# Nanobody replacements against a Cetobacterium Se/S carrier-like protein

The target is the putative Se/S carrier protein-like domain-containing protein from Cetobacterium.

Target sequence: MNQEIFLLLAAESTHLVMKIEKILLDNNLVVRVIPLPTELKATCGLSVKCNMEDLEIIKKLLKENEVQVDFYKGSKIGFKKEFELLTF

Starting nanobody, numbered sequentially rather than by an antibody scheme: EVKLVESGGGLVQPGGSLRLSCAASGFLSNVDGMGWYRQTPGKQRDLVADIRIKGKALYGDSVKGRFTISRDNTKNTVYLQMNSLKPEDTAVYYCARSIRERDFTKRYWGQGTQVTVSS

Modelled complex:
């Protein structure tokens, strides 16, 4: 059974998404800007998909740059997608 | 075969210092970061310090100001200088190297070295 675990960052605006992307790319991290999953909201938006193994590094980078966003653990098993809001 | 070789752990009194070293015994391409994590029984590994390949250093909140990560570019070695040690710093410390793959990050780990801060 294939399981995919990933980190998703949901931000309020496209400006914030682009700022996050730049911060993470400047630090050599895997980053993809994707549509905000419909499982989280019924409306269109953008989000940042990252590797879950980079969570702690991303937390420190965003804190250092004073960026506040929602962090989600995304899980995909087969065709099911689940998201868990992470609290720190 | 690539191995991460750690040294410098041990027993130290509160307020003391230790310096951990981690050298690779082979070459890893596409390294995006190097660092140290620590683990106490029953808990997940926590980030202690990470140095990005471009040189930016990141620290866990509980060690900021007391620990310093550095690297020697000529030896492919990363160091952790641990000052003002506290009993809560007692843990197994793991060296890590992070490799960027196209769609994911792979992390290589050392064997771990025990640091014990006790009177």
């Amino acid at each position: 059974m294939n399981q995919e675990i990933f980190l998703l960052l949901a931000a309020e605006s496209t400006h914030l998404v682009m700022k996050i992307e730049k911060i993470l790319l400047d630090n050599n991290l895997v980053v993809r800007v994707i549509p905000l999953p419909t499982e989280l909201k019924a409306t269109c938006g953008l989000s940042v998909k990252c590797n879950m193994e980079d969570l702690e590094i991303i937390k420190k980078l965003l804190k250092e740059n004073e960026v506040q966003v929602d962090f989600y653990k995304g899980s995909k098993i087969g065709f099911k997608k689940e998201f868990e809001l992470l609290t720190f | 075969e690539v191995k991460l070789v750690e040294s410098g752990g041990g027993l130290v009194q509160p307020g003391g210092s230790l310096r951990l070293s981690c050298a690779a015994s082979g070459f890893l391409s596409n390294v995006d970061g190097m660092g140290w994590y620590r683990q106490t029984p029953g808990k997940q590994r926590d980030l202690v310090a990470d140095i990005r390949i471009k040189g930016k250093a990141l620290y866990g909140d509980s060690v900021k100001g007391r620990f310093t990560i550095s690297r020697d570019n000529t030896k492919n070695t990363v160091y952790l200088q641990m000052n003002s040690l506290k009993p809560e710093d007692t843990a197994v410390y793991y060296c890590a190297r992070s490799i960027r793959e196209r769609d994911f990050t792979k992390r290589y780990w050392g064997q771990g070295t025990q640091v014990t801060v006790s009177s």

Every structure and effect described here comes from a computed prediction of the interface, not from a measurement.

## Round 1: Arg100→Ala/Thr105→Ser

Problem: What does Arg100→Ala/Thr105→Ser in the nanobody do to affinity for the target?

Solution: It lowers predicted affinity, so the start remains the current lead. In the original CDR3, Arg100 rests against target Val30, and Thr105 hydrogen-bonds to target Asn51 and Asp54. The variant cannot be placed reliably, leaving the cause unclear.

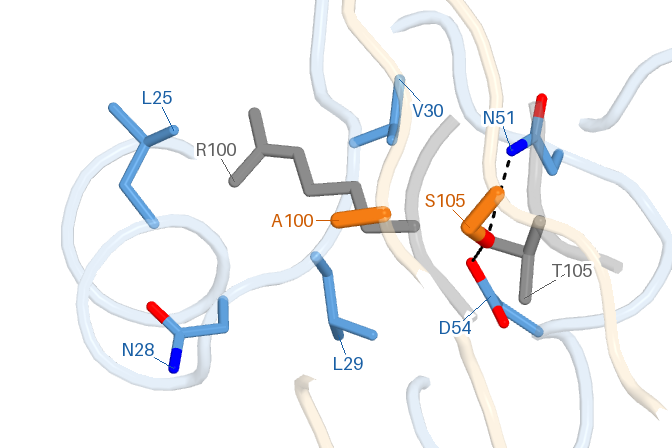
Arg100→Ala/Thr105→Ser near target Val30, Asn51 and Asp54, with old side chains gray, new ones orange and target residues blue. Each close-up shows one of several predicted models, with close polar atoms joined by dashes; the description keeps to bonds found in a majority of the models.

## Round 2: Asp50→Tyr/Arg107→Trp

Problem: Is Asp50→Tyr/Arg107→Trp positive, negative or null for affinity?

Solution: Strongly negative, as modelled. Asp50 in CDR2 lies against target Ile57, while Arg107 in CDR3 forms a salt bridge with target Asp54 and hydrogen-bonds to the backbone of target Glu53. With two large rings replacing these charges, no dependable complex emerges, and either could be responsible.

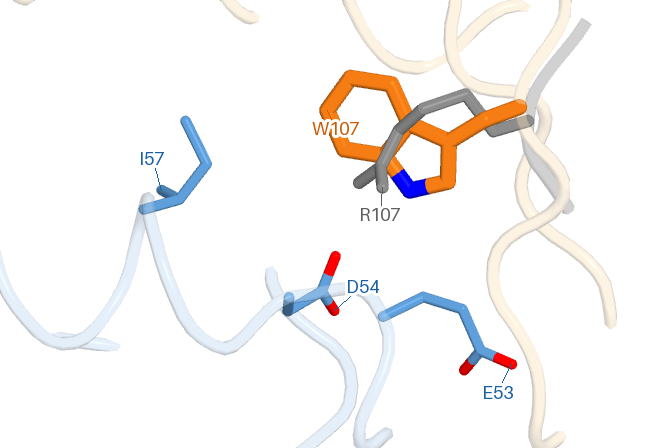
Arg107→Trp beside target Glu53, Asp54 and Ile57.

## Round 3: Asp32→Val

Problem: Would you keep the Asp32→Val variant or drop it?

Solution: Keep it; predicted binding improves, and it becomes the current lead. Both side chains at this CDR1 position touch target Asn28, but valine may fit better because it brings no charge to bury. Elsewhere, binder Tyr59 and Thr105 gain backbone hydrogen bonds to target Lys60 and Asn51, respectively, while binder Asp103 loses its salt bridge to target Arg32.

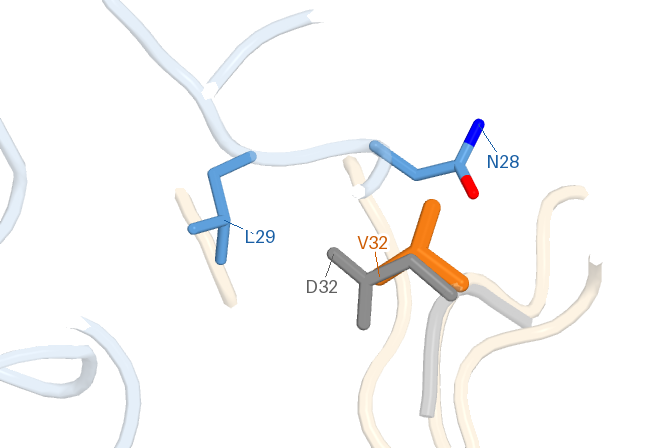
Asp32→Val beside target Asn28 and Leu29.

## Round 4: Asp50→Phe/Phe104→Ile

Problem: Before I order Asp50→Phe/Phe104→Ile, does it hurt binding?

Solution: Yes, predicted binding suffers badly. In the current lead, Asp50 meets target Ile57, whereas Phe104 in CDR3 only grazes target Val30 and Asn51. The variant has no trustworthy placement. Position 50 is the more engaged and so the likelier cause, though this pair cannot establish that.

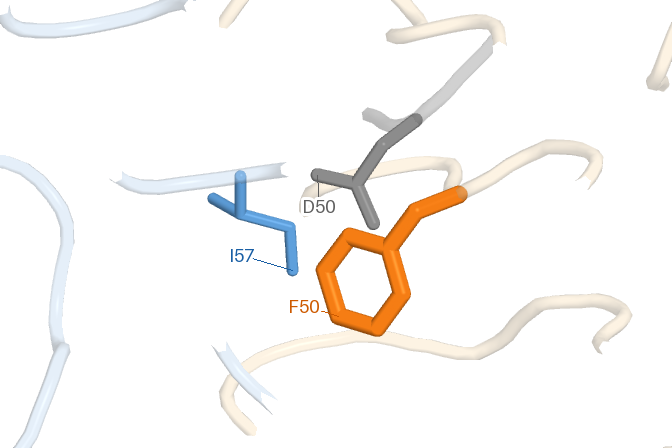
Asp50→Phe beside target Ile57.

## Round 5: Thr105→Ile/Arg107→Tyr

Problem: What does Thr105→Ile/Arg107→Tyr do to affinity?

Solution: It lowers computed affinity. Binder Ile105 keeps the backbone bond to target Asn51 and touches target Val30, but lacks the hydroxyl that bonded to target Asn51 and Asp54. Binder Tyr107 leans on target Glu53 and trades the Asp54 salt bridge for a hydrogen bond. Poorer polar pairing around that aspartate may explain the decline.

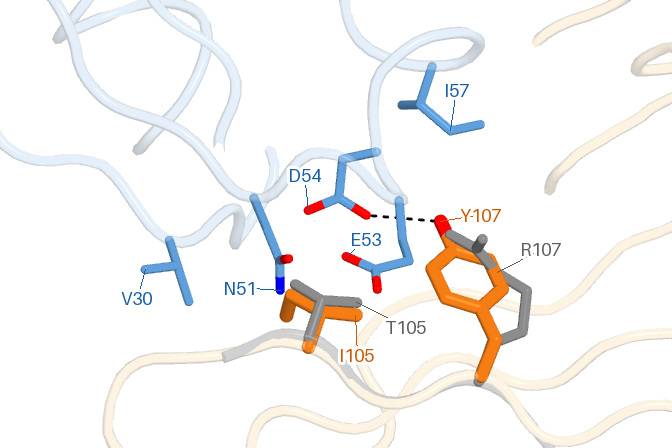
Thr105→Ile/Arg107→Tyr near target Val30, Asn51, Glu53 and Asp54.

## Round 6: Arg52→Leu/Thr105→His

Problem: How would you rate Arg52→Leu/Thr105→His for affinity: positive, negative or null?

Solution: Very negative, by prediction. Arg52 in CDR2 hydrogen-bonds to the backbone of target Asn27, which a leucine side chain cannot do. Histidine may also be too large for binder Thr105's place beside target Asn51 and Asp54. Without a reliable variant structure, both ideas remain inferences.

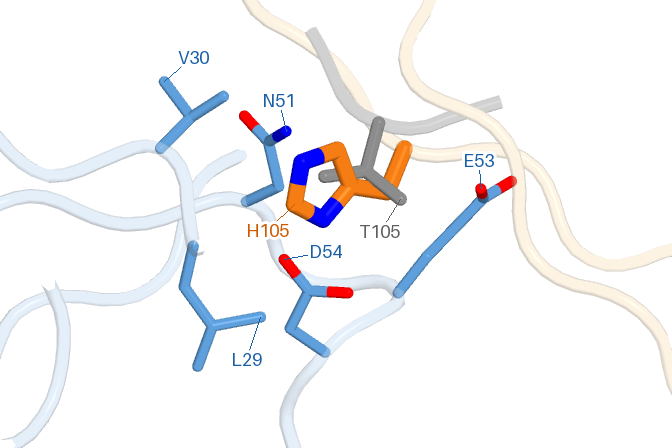
Thr105→His near target Val30, Asn51 and Asp54.

## Round 7: Asp50→Phe

Problem: Should Asp50→Phe on its own be kept or dropped?

Solution: Drop it; modelled binding falls sharply, and no convincing complex forms. This replacement is therefore damaging even without Phe104→Ile. Although target Ile57 is hydrophobic, the space that binder Asp50 fills beside it may be too tight for a ring.

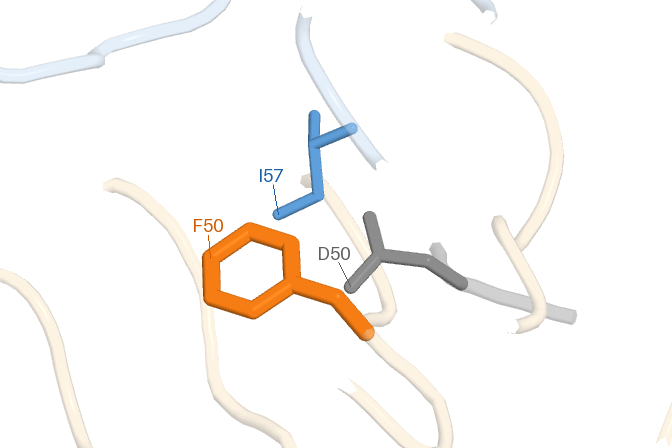
Asp50→Phe next to target Ile57.

## Round 8: Arg52→Ser/Thr105→Ile

Problem: Before Arg52→Ser/Thr105→Ile goes on the order sheet, does it hurt binding?

Solution: Yes, a large loss is predicted. Serine is probably too short to reproduce binder Arg52's bond to target Asn27, and isoleucine removes the hydroxyl facing target Asn51 and Asp54. The variant's placement is uncertain, as is each replacement's share of the loss.

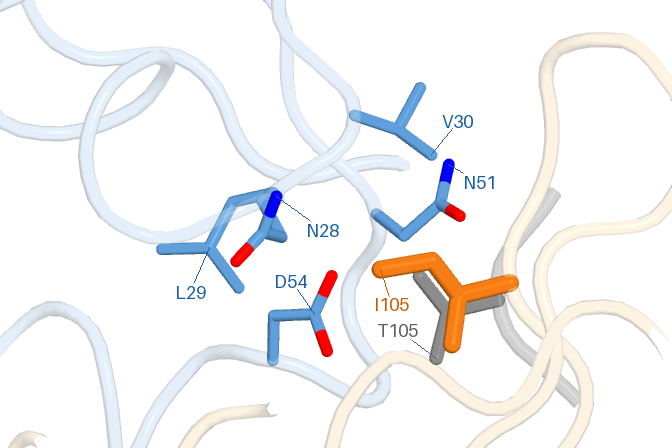
Thr105→Ile, laid onto the earlier design's pose, near target Val30, Asn51 and Asp54.

## Round 9: Asp50→Trp/Ile53→His

Problem: What happens to affinity with Asp50→Trp/Ile53→His?

Solution: It drops steeply in the prediction. Ile53 in CDR2 only brushes target Asn28, while tryptophan puts the largest side chain where binder Asp50 meets target Ile57. Crowding would fit the phenylalanine result, but there is no dependable structure, and histidine may contribute.

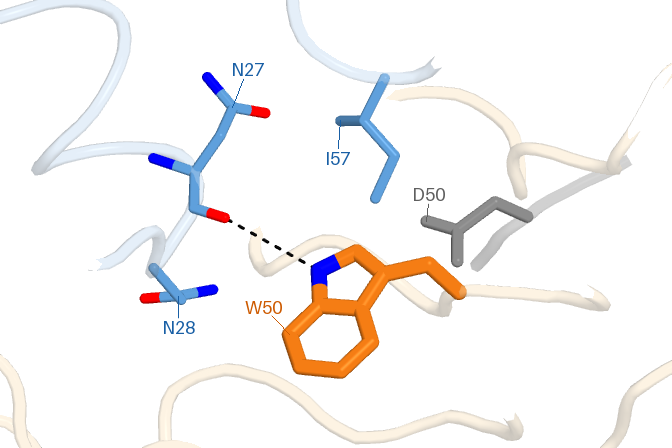
Asp50→Trp near target Asn27, Asn28 and Ile57.

## Round 10: Val32→Thr/Arg107→His

Problem: Does Val32→Thr/Arg107→His rate as positive, negative or null?

Solution: Null, most likely; predicted affinity is about the same, and the current lead stays. Binder Thr32, shaped like valine, still touches target Asn28. Binder His107 gives up the salt bridge to target Asp54 but contacts and hydrogen-bonds to target Glu53, perhaps compensating. Binder Arg52 and Tyr59 lose their hydrogen bonds to the target.

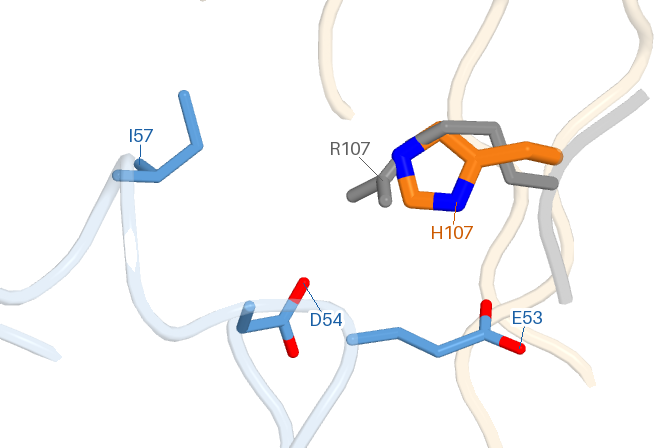
Arg107→His beside target Glu53, Asp54 and Ile57.

## Round 11: Asp50→Ile/Asp103→Met

Problem: Would you keep or drop Asp50→Ile/Asp103→Met?

Solution: Drop it; expected binding is far weaker, and the variant finds no clear position. In the current lead, Asp103 in CDR3 makes a backbone hydrogen bond to target Asn51, and Asp50 touches target Ile57. A branched hydrophobic group may suit position 50 as poorly as a ring, although methionine's effect is not separated.

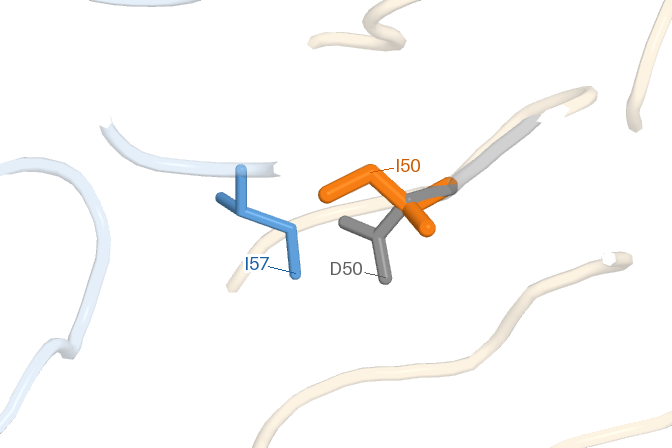
Asp50→Ile, overlaid on the earlier design's pose, beside target Ile57.

## Round 12: Leu58→Ile/Arg107→Tyr

Problem: Before I order Leu58→Ile/Arg107→Tyr, will it harm binding?

Solution: No, it is predicted to help, and becomes the current lead. In CDR2, Ile58 retains contact with target Leu61 and shifts from target Ile57 to Lys60. Binder Tyr107 replaces arginine's contacts by resting on target Glu53 and hydrogen-bonding to target Asp54. Better packing may outweigh the backbone bonds lost by binder Tyr59 and Asp103. Neither replacement earns sole credit, but the result points to Thr105→Ile as the liability in round 5.

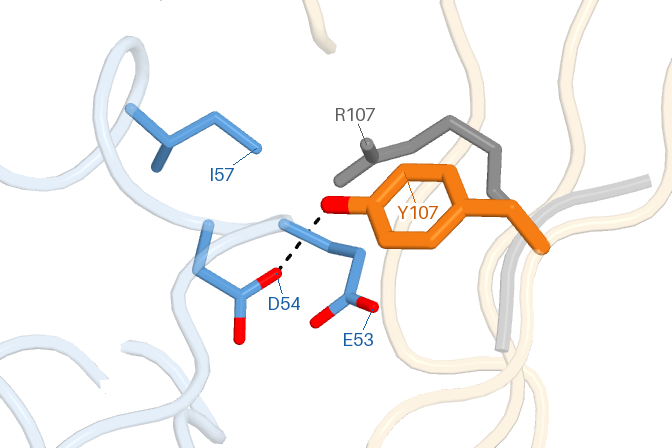
Arg107→Tyr beside target Glu53, Asp54 and Ile57.

## Round 13: Asp50→Ser/Ile53→Thr

Problem: What does Asp50→Ser/Ile53→Thr do to affinity?

Solution: It lowers modelled affinity. Binder Thr53 turns a faint contact with target Asn28 into a hydrogen bond, but binder Ser50 hardly reaches target Ile57. Binder Lys56 also loses its contact with target Leu61 and its salt bridge to target Glu64. These losses plausibly outweigh the new bond.

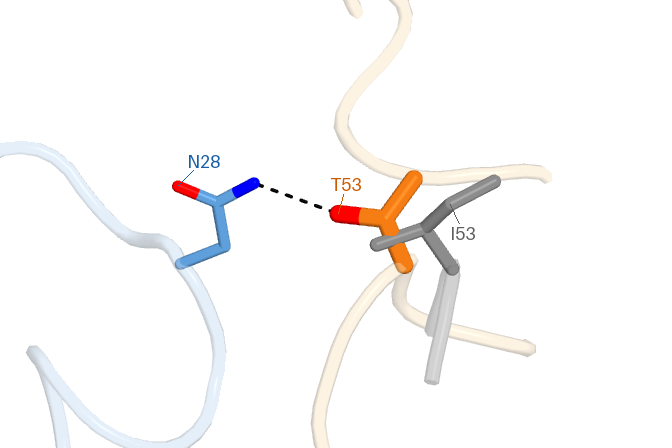
Ile53→Thr beside target Asn28.

## Round 14: Phe104→Tyr

Problem: Is Phe104→Tyr positive, negative or null for affinity?

Solution: Essentially null, as computed, so the current lead stands. Either ring merely skims target Val30 and Asn51, and the added hydroxyl appears to find no partner.

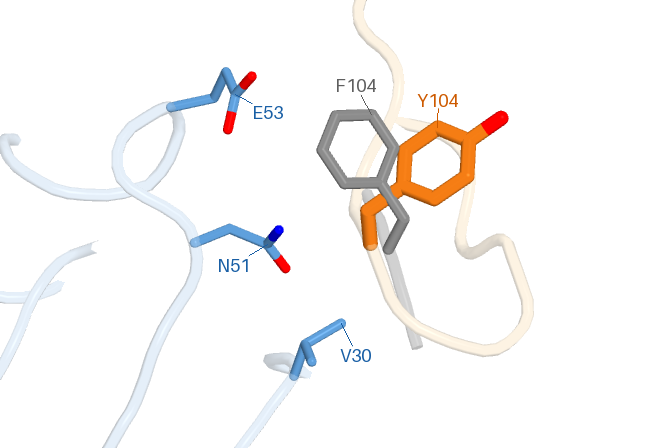
Phe104→Tyr near target Val30, Asn51 and Glu53.

## Round 15: Arg100→Ala/Phe104→Lys

Problem: Is Arg100→Ala/Phe104→Lys one to keep or drop?

Solution: Keep it; predicted binding improves, making it the current lead. Binder Lys104 replaces a loosely engaged ring and forms a salt bridge with target Glu4, while binder Ala100 gives up most contact with target Val30. Binder Lys54 and Thr105 gain packing against target Asn28 and Asn51, respectively. The new charge pair is a plausible cause, though lysine is not tested alone.

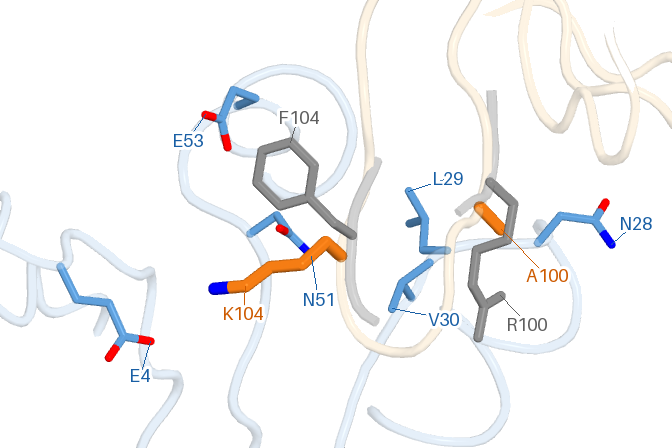
Arg100→Ala/Phe104→Lys near target Glu4, Val30 and Asn51.

## Round 16: Thr105→Ser

Problem: Before I put Thr105→Ser on the order sheet, does it hurt binding?

Solution: No, it is predicted to be roughly neutral, and the current lead keeps threonine. Serine loses the side-chain bond to target Asn51 and the packing against target Asp54. It preserves the backbone bond to the former and the hydrogen bond to the latter, suggesting that the hydroxyl matters more than the methyl.

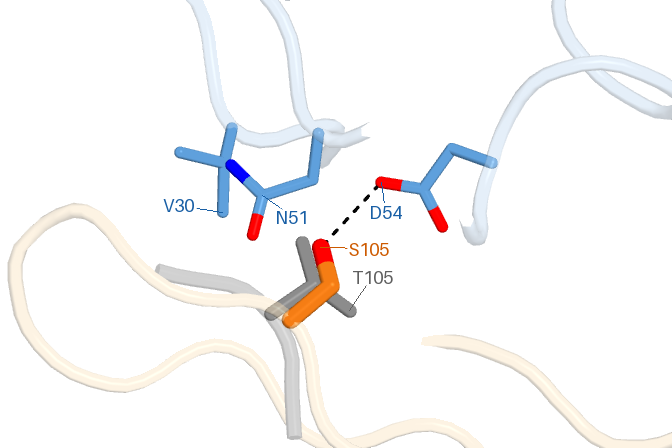
Thr105→Ser near target Val30, Asn51 and Asp54.

## What does this target want from a binder?

The best design carries Asp32→Val/Leu58→Ile/Arg100→Ala/Phe104→Lys/Arg107→Tyr. Its predicted binding is far better than the start's, with moderate confidence in the modelled interface.

Final sequence: EVKLVESGGGLVQPGGSLRLSCAASGFLSNVVGMGWYRQTPGKQRDLVADIRIKGKAIYGDSVKGRFTISRDNTKNTVYLQMNSLKPEDTAVYYCARSIAERDKTKYYWGQGTQVTVSS

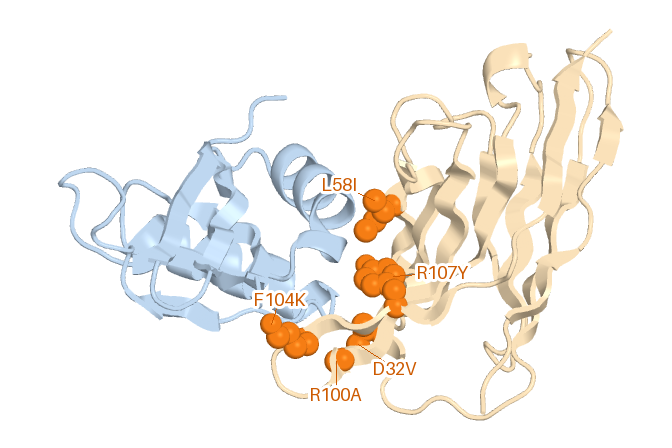
The whole final complex, with the target pale blue, the binder pale orange and side chains that differ from the start as orange spheres.

In CDR3, the predictions favor complementary charges and hydrogen bonds. Binder Asp103 and Lys104 pair with target Arg32 and Glu4, a small hydroxyl-bearing residue at 105 serves target Asn51 and Asp54, and binder Tyr107 engages target Glu53 and Asp54. Position 100 can be small, at least alongside Lys104.

Around target Asn27 and Asn28, they favor a compact, uncharged residue at binder position 32 and retaining Arg52. Along the target helix from Glu56 to Glu64, binder Leu47 and Ile58 supply hydrophobic packing, while binder Lys56 and Asp61 pair with target Glu64 and Lys60.

The predictions argue against removing binder Arg52 or the hydroxyl at 105, though that evidence comes only from paired replacements. Most consistently, they favor keeping binder Asp50 against target Ile57 and avoiding aromatic or bulky hydrophobic side chains there.